The binder covered a surface made of strands and flanking loops on an RNA-binding protein from Pseudomonadota. The strands offered a largely hydrophobic patch of isoleucine, valine, threonine and proline. Beside it ran a loop near the target's C terminus, rich in acidic residues and arginines.

Target sequence: MRMDVLLWYLRLVRSRSQGKSLAEQGVIRANGTRVVKAHHAVRCGDILTVPQGSRVLVLQIDHLPWRRGPAEEAIACYREPEDRCAAG

The binder was a nanobody (VHH), which started as: QVQLVESGGALVQPGGSLRLSCAASGFTSSTYIDRWYRQAPGKEREWVAGITSSYSVPSYEDSVEGRFTISRDDARNTVYLQMNSLKPEDTAVYYCTKLAYSRGRYGPDEYWGQGTQVTVSS

Folding the sequences together gives this model.
């Protein structure tokens, strides 16, 4: 699935054009690799790092969205990692 | 402290097979990716294969796809790289790595093994 479409369907951007812009800025990472192309392939299990204003969203894709649905549907597509692991 | 230890590197003839292992200890993250990298003499390290903490589909660098297989045994905390149809250009030190992710952090914690030598030669 294309990165720009994924960002749009997950409601992380307001349009596919915004998704394209964000993906091409080189600030998104997928599985530790910088994303520079809007058509970057995203698969189930991928771990994405997405800047969101003043915060960073880290998400692992559980399943790919098939449409831009309501917010609850988008949130169901991914999990966030735990907070920073404590020492020991 | 996290430790990654690679093993299984050897001298093999072209067309041969090897299985590399990467045993992990002290690793507790639930969101992570396992990766293999390799570095040939005089070259930069290059990514070879990866698999995330879910049961996700593994990914491979184009030149090894179809010949190499990454897998994970959660019971043994061990990651494998099965290498088939080996070629002289596969000669390198092979490293396993883990990236451990945390909520709200831009960069993951990154862990590397010490490497294991694979030599493919007649």
């Amino acid at each position: 699935m294309r990165m720009d479409v994924l960002l749009w369907y997950l409601r992380l951007v307001r349009s596919r054009s915004q998704g394209k812009s964000l993906a091409e800025q080189g600030v998104i990472r997928a599985n530790g690799t910088r994303v520079v192309k809007a058509h970057h392939a995203v698969r189930c299990g991928d771990i994405l790092t997405v800047p969101q204003g003043s915060r960073v969203l880290v998400l692992q894709i559980d399943h790919l969205p098939w449409r831009r649905g309501p917010a609850e549907e988008a949130i169901a597509c991914y999990r966030e990692p735990e907070d920073r692991c404590a020492a020991g | 402290q996290v430790q990654l230890v690679e093993s299984g590197g050897a001298l093999v003839q072209p067309g041969g097979s090897l299985r590399l292992s990467c045993a992990a200890s002290g690793f507790t993250s639930s969101t992570y990716i396992d990766r293999w990298y390799r570095q040939a003499p005089g070259k930069e390290r290059e990514w070879v294969a990866g698999i995330t903490s879910s049961y996700s589909v593994p990914s491979y660098e184009d030149s090894v796809e179809g010949r190499f297989t990454i897998s994970r045994d959660d019971a043994r905390n061990t990651v494998y790289l099965q290498m088939n149809s080996l070629k002289p250009e596969d000669t390198a030190v092979y490293y396993c790595t883990k990236l451990a992710y945390s909520r709200g952090r831009y960069g993951p914690d990154e862990y590397w093994g010490q490497g294991t030598q694979v030599t493919v030669s007649s």

All structures and outcomes here were computed rather than measured, so every effect on binding should be read as a prediction. Residues are numbered sequentially along each chain, without an antibody numbering scheme.

At the start, all three of the nanobody's binding loops met the target. In CDR1, S30 hydrogen-bonded to target E82, T31 rested on target I47 and P81, and I33 lay against target N31. In CDR2, T52 hydrogen-bonded to the backbone of target G45, and S53 to target Q60. CDR3 laid Y101 and Y106 across the strands, while its R103 formed salt bridges with target E80 and D83. Each mutant was made from, and compared with, the best design so far, called the reference.

## Mutant 1: positions 56 and 106

S to G at position 56, with Y to L at position 106, came out far behind in the prediction. In the reference, binder S56 lay against target G45. Binder Y106 hydrogen-bonded to target R29 and the backbone of V27, and packed against target R29, T49 and V56. Leucine is hydrophobic but has neither a flat ring nor a hydroxyl, which may have mattered. However, the mutant could not be placed reliably on the target, and the effects of its mutations could not be separated.

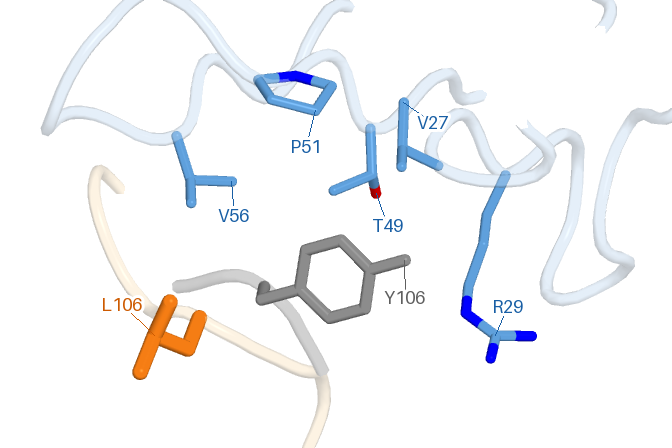
Y to L at position 106, with the old side chain in gray, the new one in orange, and target V27, R29, T49, P51 and V56 in blue. Throughout, dashed lines are the polar contacts of just the one model drawn; some don't hold up in repeat predictions, and the text doesn't count them.

## Mutant 2: position 32

With Y to R at position 32, the nanobody was expected to be a much weaker binder. This CDR1 tyrosine had only grazed target I47, and the mutant had no dependable modeled complex, so the contacts did not explain the loss. The ring may have supported the binder's own loops in a way that a flexible, charged arginine could not.

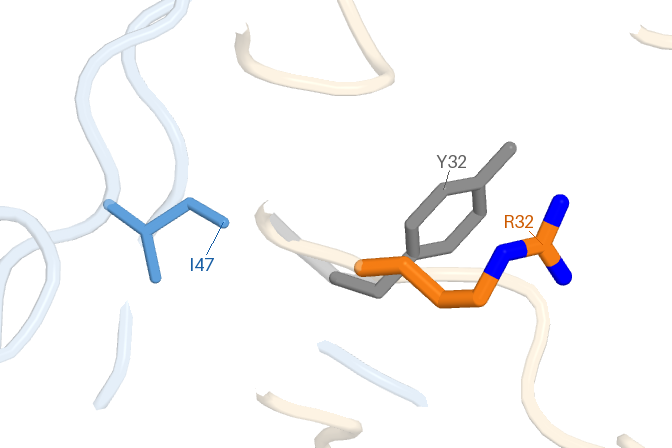
Y to R at position 32 near target I47, with the mutant laid onto the reference's pose.

## Mutant 3: positions 53 and 106

Pairing S to Y at position 53 with Y to L at position 106 left the mutant far behind in the prediction. Binder S53 had hydrogen-bonded to target Q60, and a tyrosine there would need much more room. The mutant also gave up the ring and hydroxyl that binder Y106 had presented to target R29. No trustworthy placement emerged to show which mutation cost more.

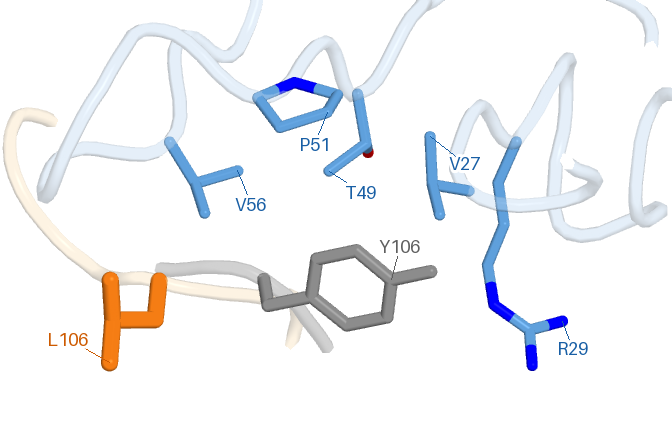
Y to L at position 106 among target V27, R29, T49, P51 and V56.

## Mutant 4: position 106

On its own, Y to V at position 106 was expected to make a far weaker binder. The mutant's placement was uncertain, but a short, branched valine seems unlikely to span target R29, T49 and V56, and its side chain cannot hydrogen-bond. Replacing this tyrosine was thus enough for a large predicted loss, suggesting that it had also hurt both leucine mutants.

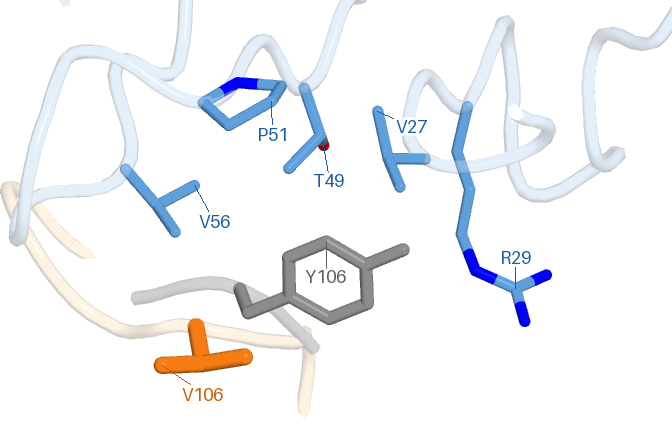
Y to V at position 106, shown with target V27, R29, T49, P51 and V56.

## Mutant 5: positions 55 and 101

Y to R at position 55 and Y to F at position 101 together came out ahead in the prediction. Binder Y55 had made no lasting contact, whereas the arginine brushed target C44 and G45. Binder Y101 had hydrogen-bonded to the backbone of target G32 and rested on target I47, V58 and P81. Phenylalanine lost that bond and lay against target N31, I47 and V58, while binder Y106 gained contact with target P51.

A ring without a hydroxyl may have settled more comfortably on this hydrophobic patch, although neither mutation was tested alone. Both were carried into the new reference.

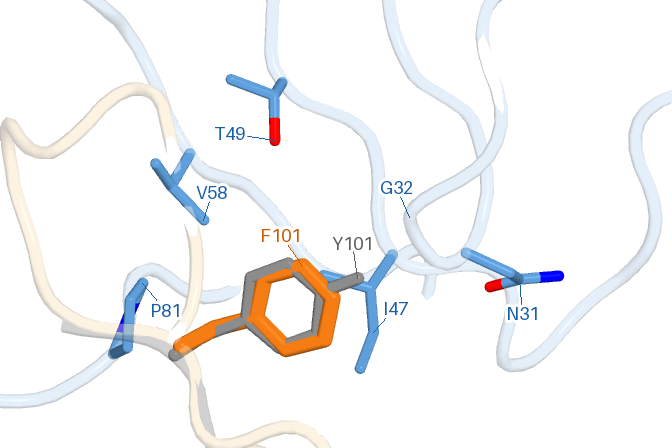
Y to F at position 101 beside target N31, G32, I47, T49, V58 and P81.

## Mutant 6: positions 56 and 109

The mutant combining S to G at position 56 with D to Y at position 109 was expected to be a stronger binder. Binder S56 by now only skimmed target C44 and G45, and glycine kept no regular contact. In CDR3, the salt bridge from binder D109 to target R84 became a hydrogen bond from tyrosine. Packing was also lost between binder R103 and target D83, and between binder R105 and target R84.

These contacts did not account for the gain, though an exposed salt bridge is often worth little because water solvates both charges well. Both mutations joined the reference.

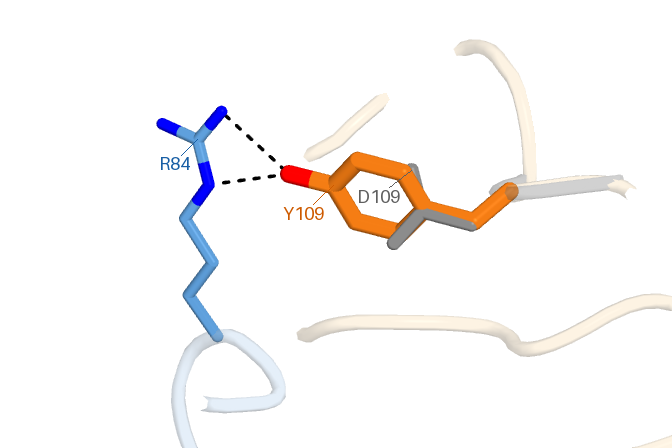
D to Y at position 109 next to target R84.

## Mutant 7: position 104

G to W at position 104 fell far behind in the prediction. The glycine, in CDR3, had sat just within reach of target V56 and V58, and no convincing complex was found with tryptophan. Glycine takes up little space and allows backbone angles that other residues resist, so either crowding or a distorted loop could have been responsible.

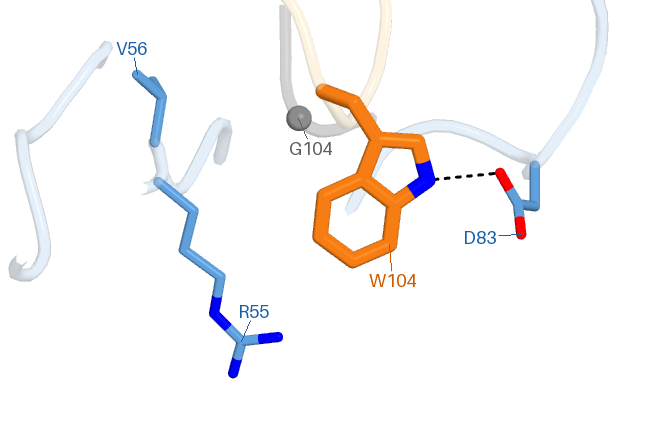
G to W at position 104 with target R55, V56 and D83.

## Mutant 8: positions 104 and 111

A much weaker binder was expected from G to R at position 104 plus Y to F at position 111. Binder Y111 had made only glancing contact with target A87 and G88, as binder G104 had with target V56 and V58. The new contacts could not be assigned reliably. Given the tryptophan result, losing the glycine was the likelier cause, but position 111 could have contributed.

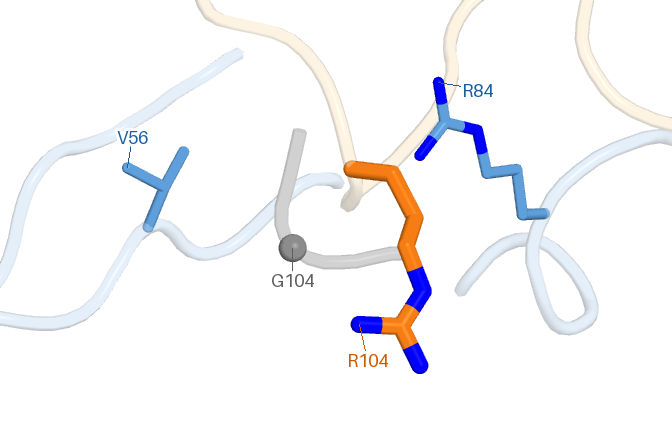
G to R at position 104 near target V56 and R84, with the mutant laid onto the reference's pose.

## Mutant 9: positions 54 and 111

S to E at position 54, accompanied by Y to F at position 111, came out far behind in the prediction. Binder S54 had hydrogen-bonded to target R79, while binder Y111 lay at the fringe of the interface. Glutamate might look like a natural partner for that arginine, but a salt bridge needs suitable geometry as well as opposite charges. With no credible bound structure, the loss could not be traced to either mutation.

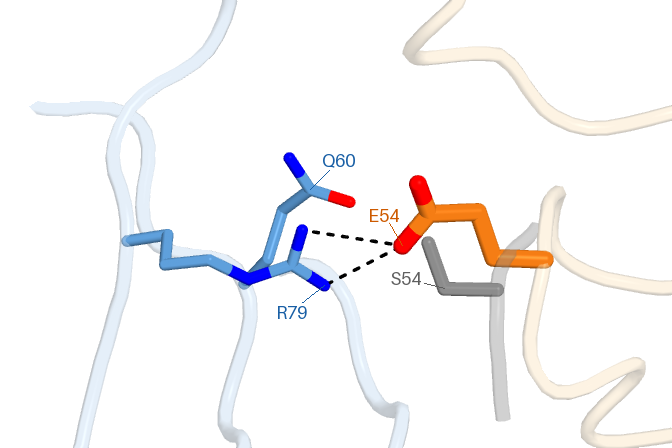
S to E at position 54 beside target Q60 and R79.

## Mutant 10: positions 28 and 102

Together, T to S at position 28 and S to T at position 102 were expected to give a far weaker binder. Binder T28 had lightly met target A86 and A87. Binder S102 had leaned on target R84 and hydrogen-bonded to the backbone of target C85. Threonine branches close to the backbone and might have disturbed that arrangement. This remained a guess, since the mutations came together and the mutant's position on the target was unresolved.

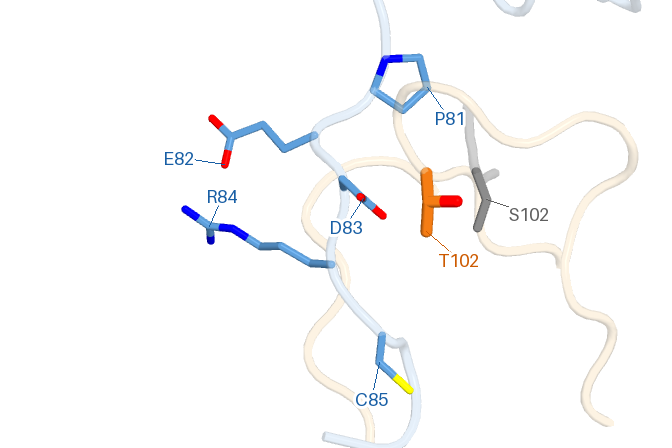
S to T at position 102 along target P81, E82, D83, R84 and C85.

## Mutant 11: position 102

S to Y at position 102 moved the design ahead in the prediction. The serine's hydrogen bond to target C85 disappeared, but the tyrosine lay along target D83, R84, C85 and A86. Elsewhere, binder S30 gained packing and a hydrogen bond to the backbone at target E82, and the backbone of binder P58 bonded to target R43. Binder R103 lost its bond to the backbone of target P81.

A broad ring covering more of the target's loop plausibly outweighed the lost bonds. This mutation was added to the reference.

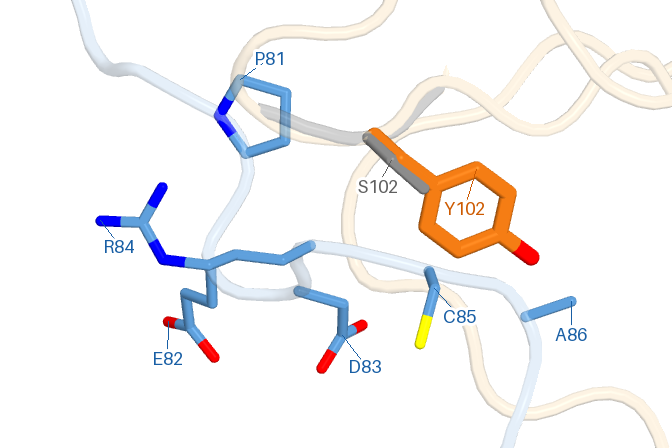
S to Y at position 102 against the target stretch from P81 to A86.

## Mutant 12: positions 57 and 104

The prediction put V to I at position 57, combined with G to R at position 104, far behind the reference. Binder V57 had skirted target R43, C44 and G45, and isoleucine packed against C44. The new arginine sat close to the target's R55, bringing like charges together. Binder P58, Y102 and R103 lost contacts with target R43, A86 and P81, respectively. Repulsion may have added to the cost of replacing glycine, although uncharged tryptophan had also fared badly there.

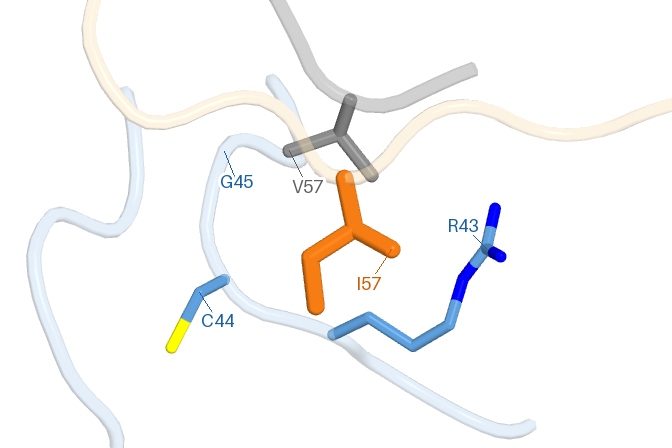
V to I at position 57 near target R43, C44 and G45.

## Mutant 13: positions 29 and 102

With S to G at position 29 and Y to F at position 102, the mutant was expected to be a weaker binder. Binder residue 29 grazed target D83 either way. Phenylalanine still covered target D83, R84 and C85 but no longer reached A86. Nearby contacts shifted both ways: binder R105, for example, gained packing with target C85 but lost its bond to the backbone of target R84. The tyrosine hydroxyl may have helped seat the ring, or glycine may have loosened CDR1.

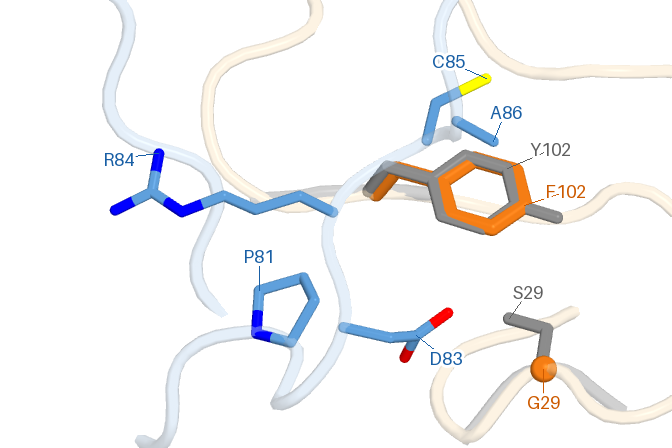
Y to F at position 102 and S to G at position 29, with target P81, D83, R84, C85 and A86.

## Mutant 14: positions 54 and 101

S to N at position 54 with F to Y at position 101 came out behind in the prediction. Binder S54 only brushed target Q60 and R79 in this reference, whereas asparagine hydrogen-bonded to the first and packed against the second. Tyrosine regained its bond to the backbone of target G32 and stayed on I47 and V58, but lost packing with target N31 and G32. Binder Y106 also stopped packing against target V27, and binder P58 lost its bond to target R43.

New hydrogen bonds therefore did not guarantee a gain. The result fitted a preference for phenylalanine at position 101 without isolating it.

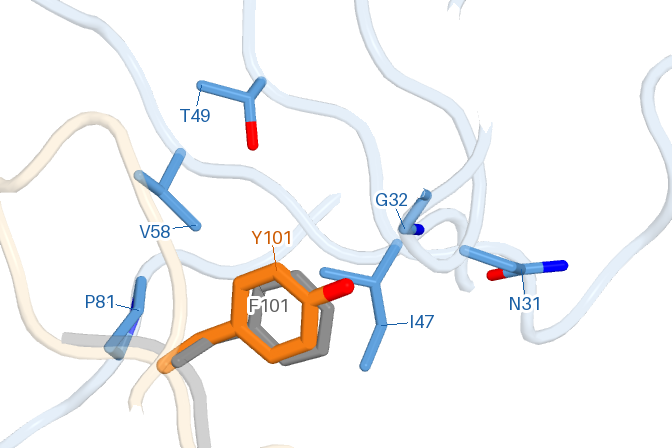
F to Y at position 101 among target N31, G32, I47, T49, V58 and P81.

## Mutant 15: position 106

Y to I at position 106 was expected to produce a much weaker binder. The tyrosine had hydrogen-bonded to the backbone of target V27 and packed against target V27, R29, T49, P51 and V56. Isoleucine kept only the contact with V56, and binder P58, Y102 and R103 lost contacts too. As with valine, hydrophobicity alone seemed insufficient for this site.

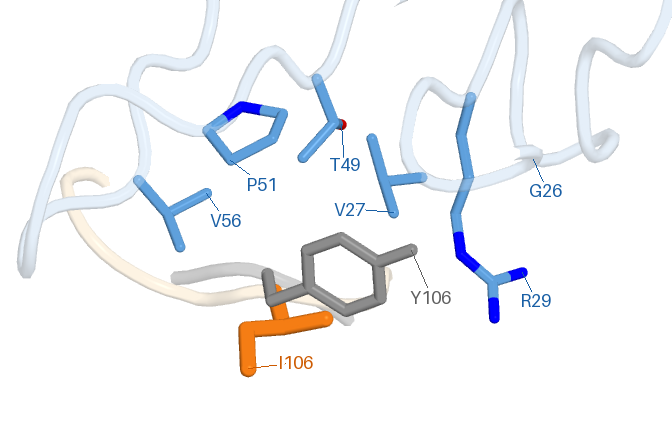
Y to I at position 106 with target G26, V27, R29, T49, P51 and V56.

## Mutant 16: positions 28 and 104

The combination of T to L at position 28 and G to Q at position 104 landed behind in the prediction. Binder residue 28 traded a faint contact with target D83 for equally faint ones with C85 and A86. Glutamine only skimmed target R55, V56 and V58. Meanwhile, binder Y102 lost its packing with target D83 and R84, and binder P58 its bond to target R43. A side chain at position 104 may have shifted CDR3, though the leucine could not be ruled out.

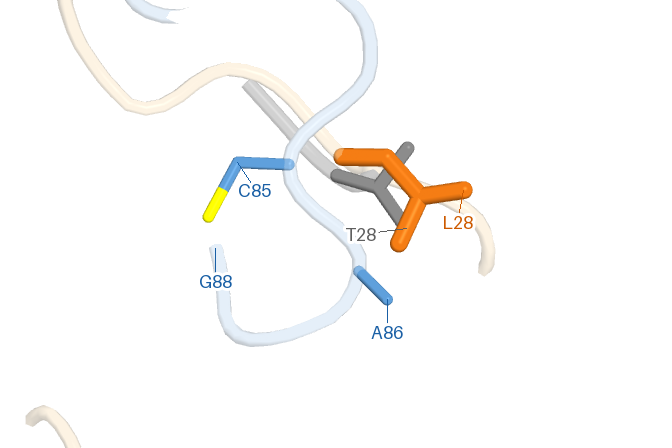
T to L at position 28 near target C85, A86 and G88.

## Mutant 17: positions 53 and 103

A weaker binder was expected when S to H at position 53 accompanied R to Y at position 103. The backbone hydrogen bonds survived, from binder residue 53 to target Q60 and from binder residue 103 to target D83. Tyrosine rested on target E80 and R84, removing a like-charge pairing with R84 but also the salt bridge to E80. Binder R55 gained contact with target D62, while binder S30 and P58 lost contacts. The salt bridge may have been worth more than the relief from repulsion, but the histidine's share was unknown.

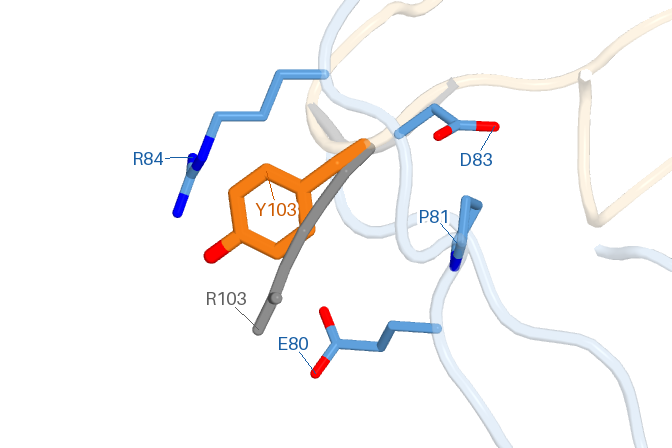
R to Y at position 103 beside target E80, P81, D83 and R84.

## Mutant 18: position 106

Y to F at position 106 came out far behind in the prediction. The ring still met target R29, T49 and V56, but the hydrogen bond to the backbone of target V27 vanished, along with packing against V27 and P51. Binder Y102 and Y109 also lost contact with target A86. Because only the hydroxyl had been removed, this was the clearest sign that it helped anchor the ring, and perhaps the rest of CDR3.

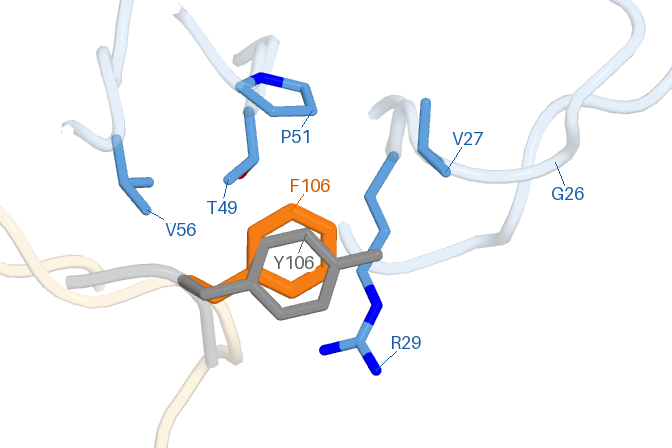
Y to F at position 106 among target G26, V27, R29, T49, P51 and V56.

## Mutant 19: position 30

After S to N at position 30, the nanobody was expected to be a weaker binder. Like serine, asparagine packed against target E82 and hydrogen-bonded to its backbone, so the local contacts offered no explanation. Farther away, bonds were lost between binder P58 and target R43 and between binder R105 and target R84, perhaps because the larger side chain nudged the interface.

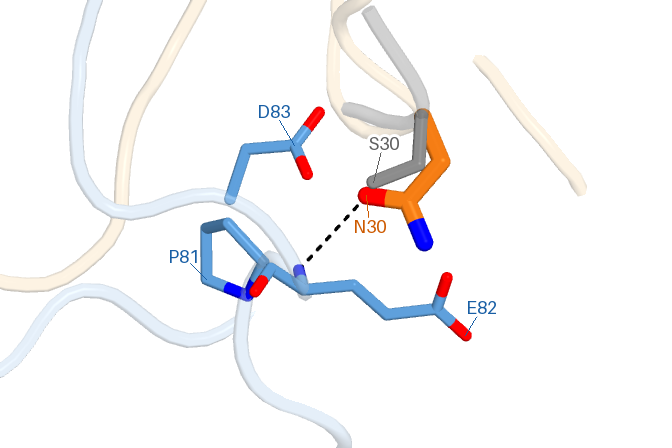
S to N at position 30 with target P81, E82 and D83.

## The design and its target

Mutant 11 was the best design overall, with a confidently modeled interface, and it came out far ahead of the start in the prediction. It carried Y to R at position 55, S to G at position 56, Y to F at position 101, S to Y at position 102 and D to Y at position 109.

Its sequence was: QVQLVESGGALVQPGGSLRLSCAASGFTSSTYIDRWYRQAPGKEREWVAGITSSRGVPSYEDSVEGRFTISRDDARNTVYLQMNSLKPEDTAVYYCTKLAFYRGRYGPYEYWGQGTQVTVSS

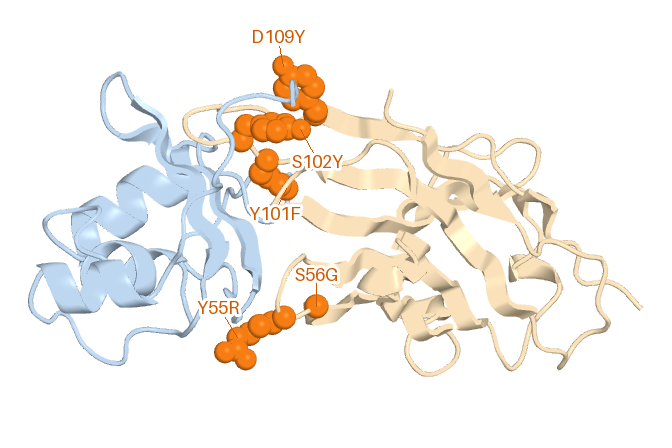
The whole final complex, with the target in pale blue, the binder in pale orange and the side chains that differ from the start as orange spheres.

The predictions favored a binder whose CDR3 laid aromatic rings across both the target's strands and its C-terminal loop. Binder position 106 called for tyrosine, with its ring against target R29, T49 and V56 and its hydroxyl toward the backbone of V27. Tyrosine at binder position 102, along target D83 to A86, was the only gain traced to a single mutation. Phenylalanine at binder position 101, over target I47 and V58, was supported only by paired mutations, as were binder R55, G56 and Y109.

Around those rings, the predictions favored keeping glycine at binder position 104 and serine at 30. Less certainly, they favored arginine at 103, facing target E80, and small serines at binder positions 53 and 54. They argued against aliphatic residues or phenylalanine at 106, arginine in place of binder Y32, and long or bulky side chains at 104, where a positive charge also met the target's R55.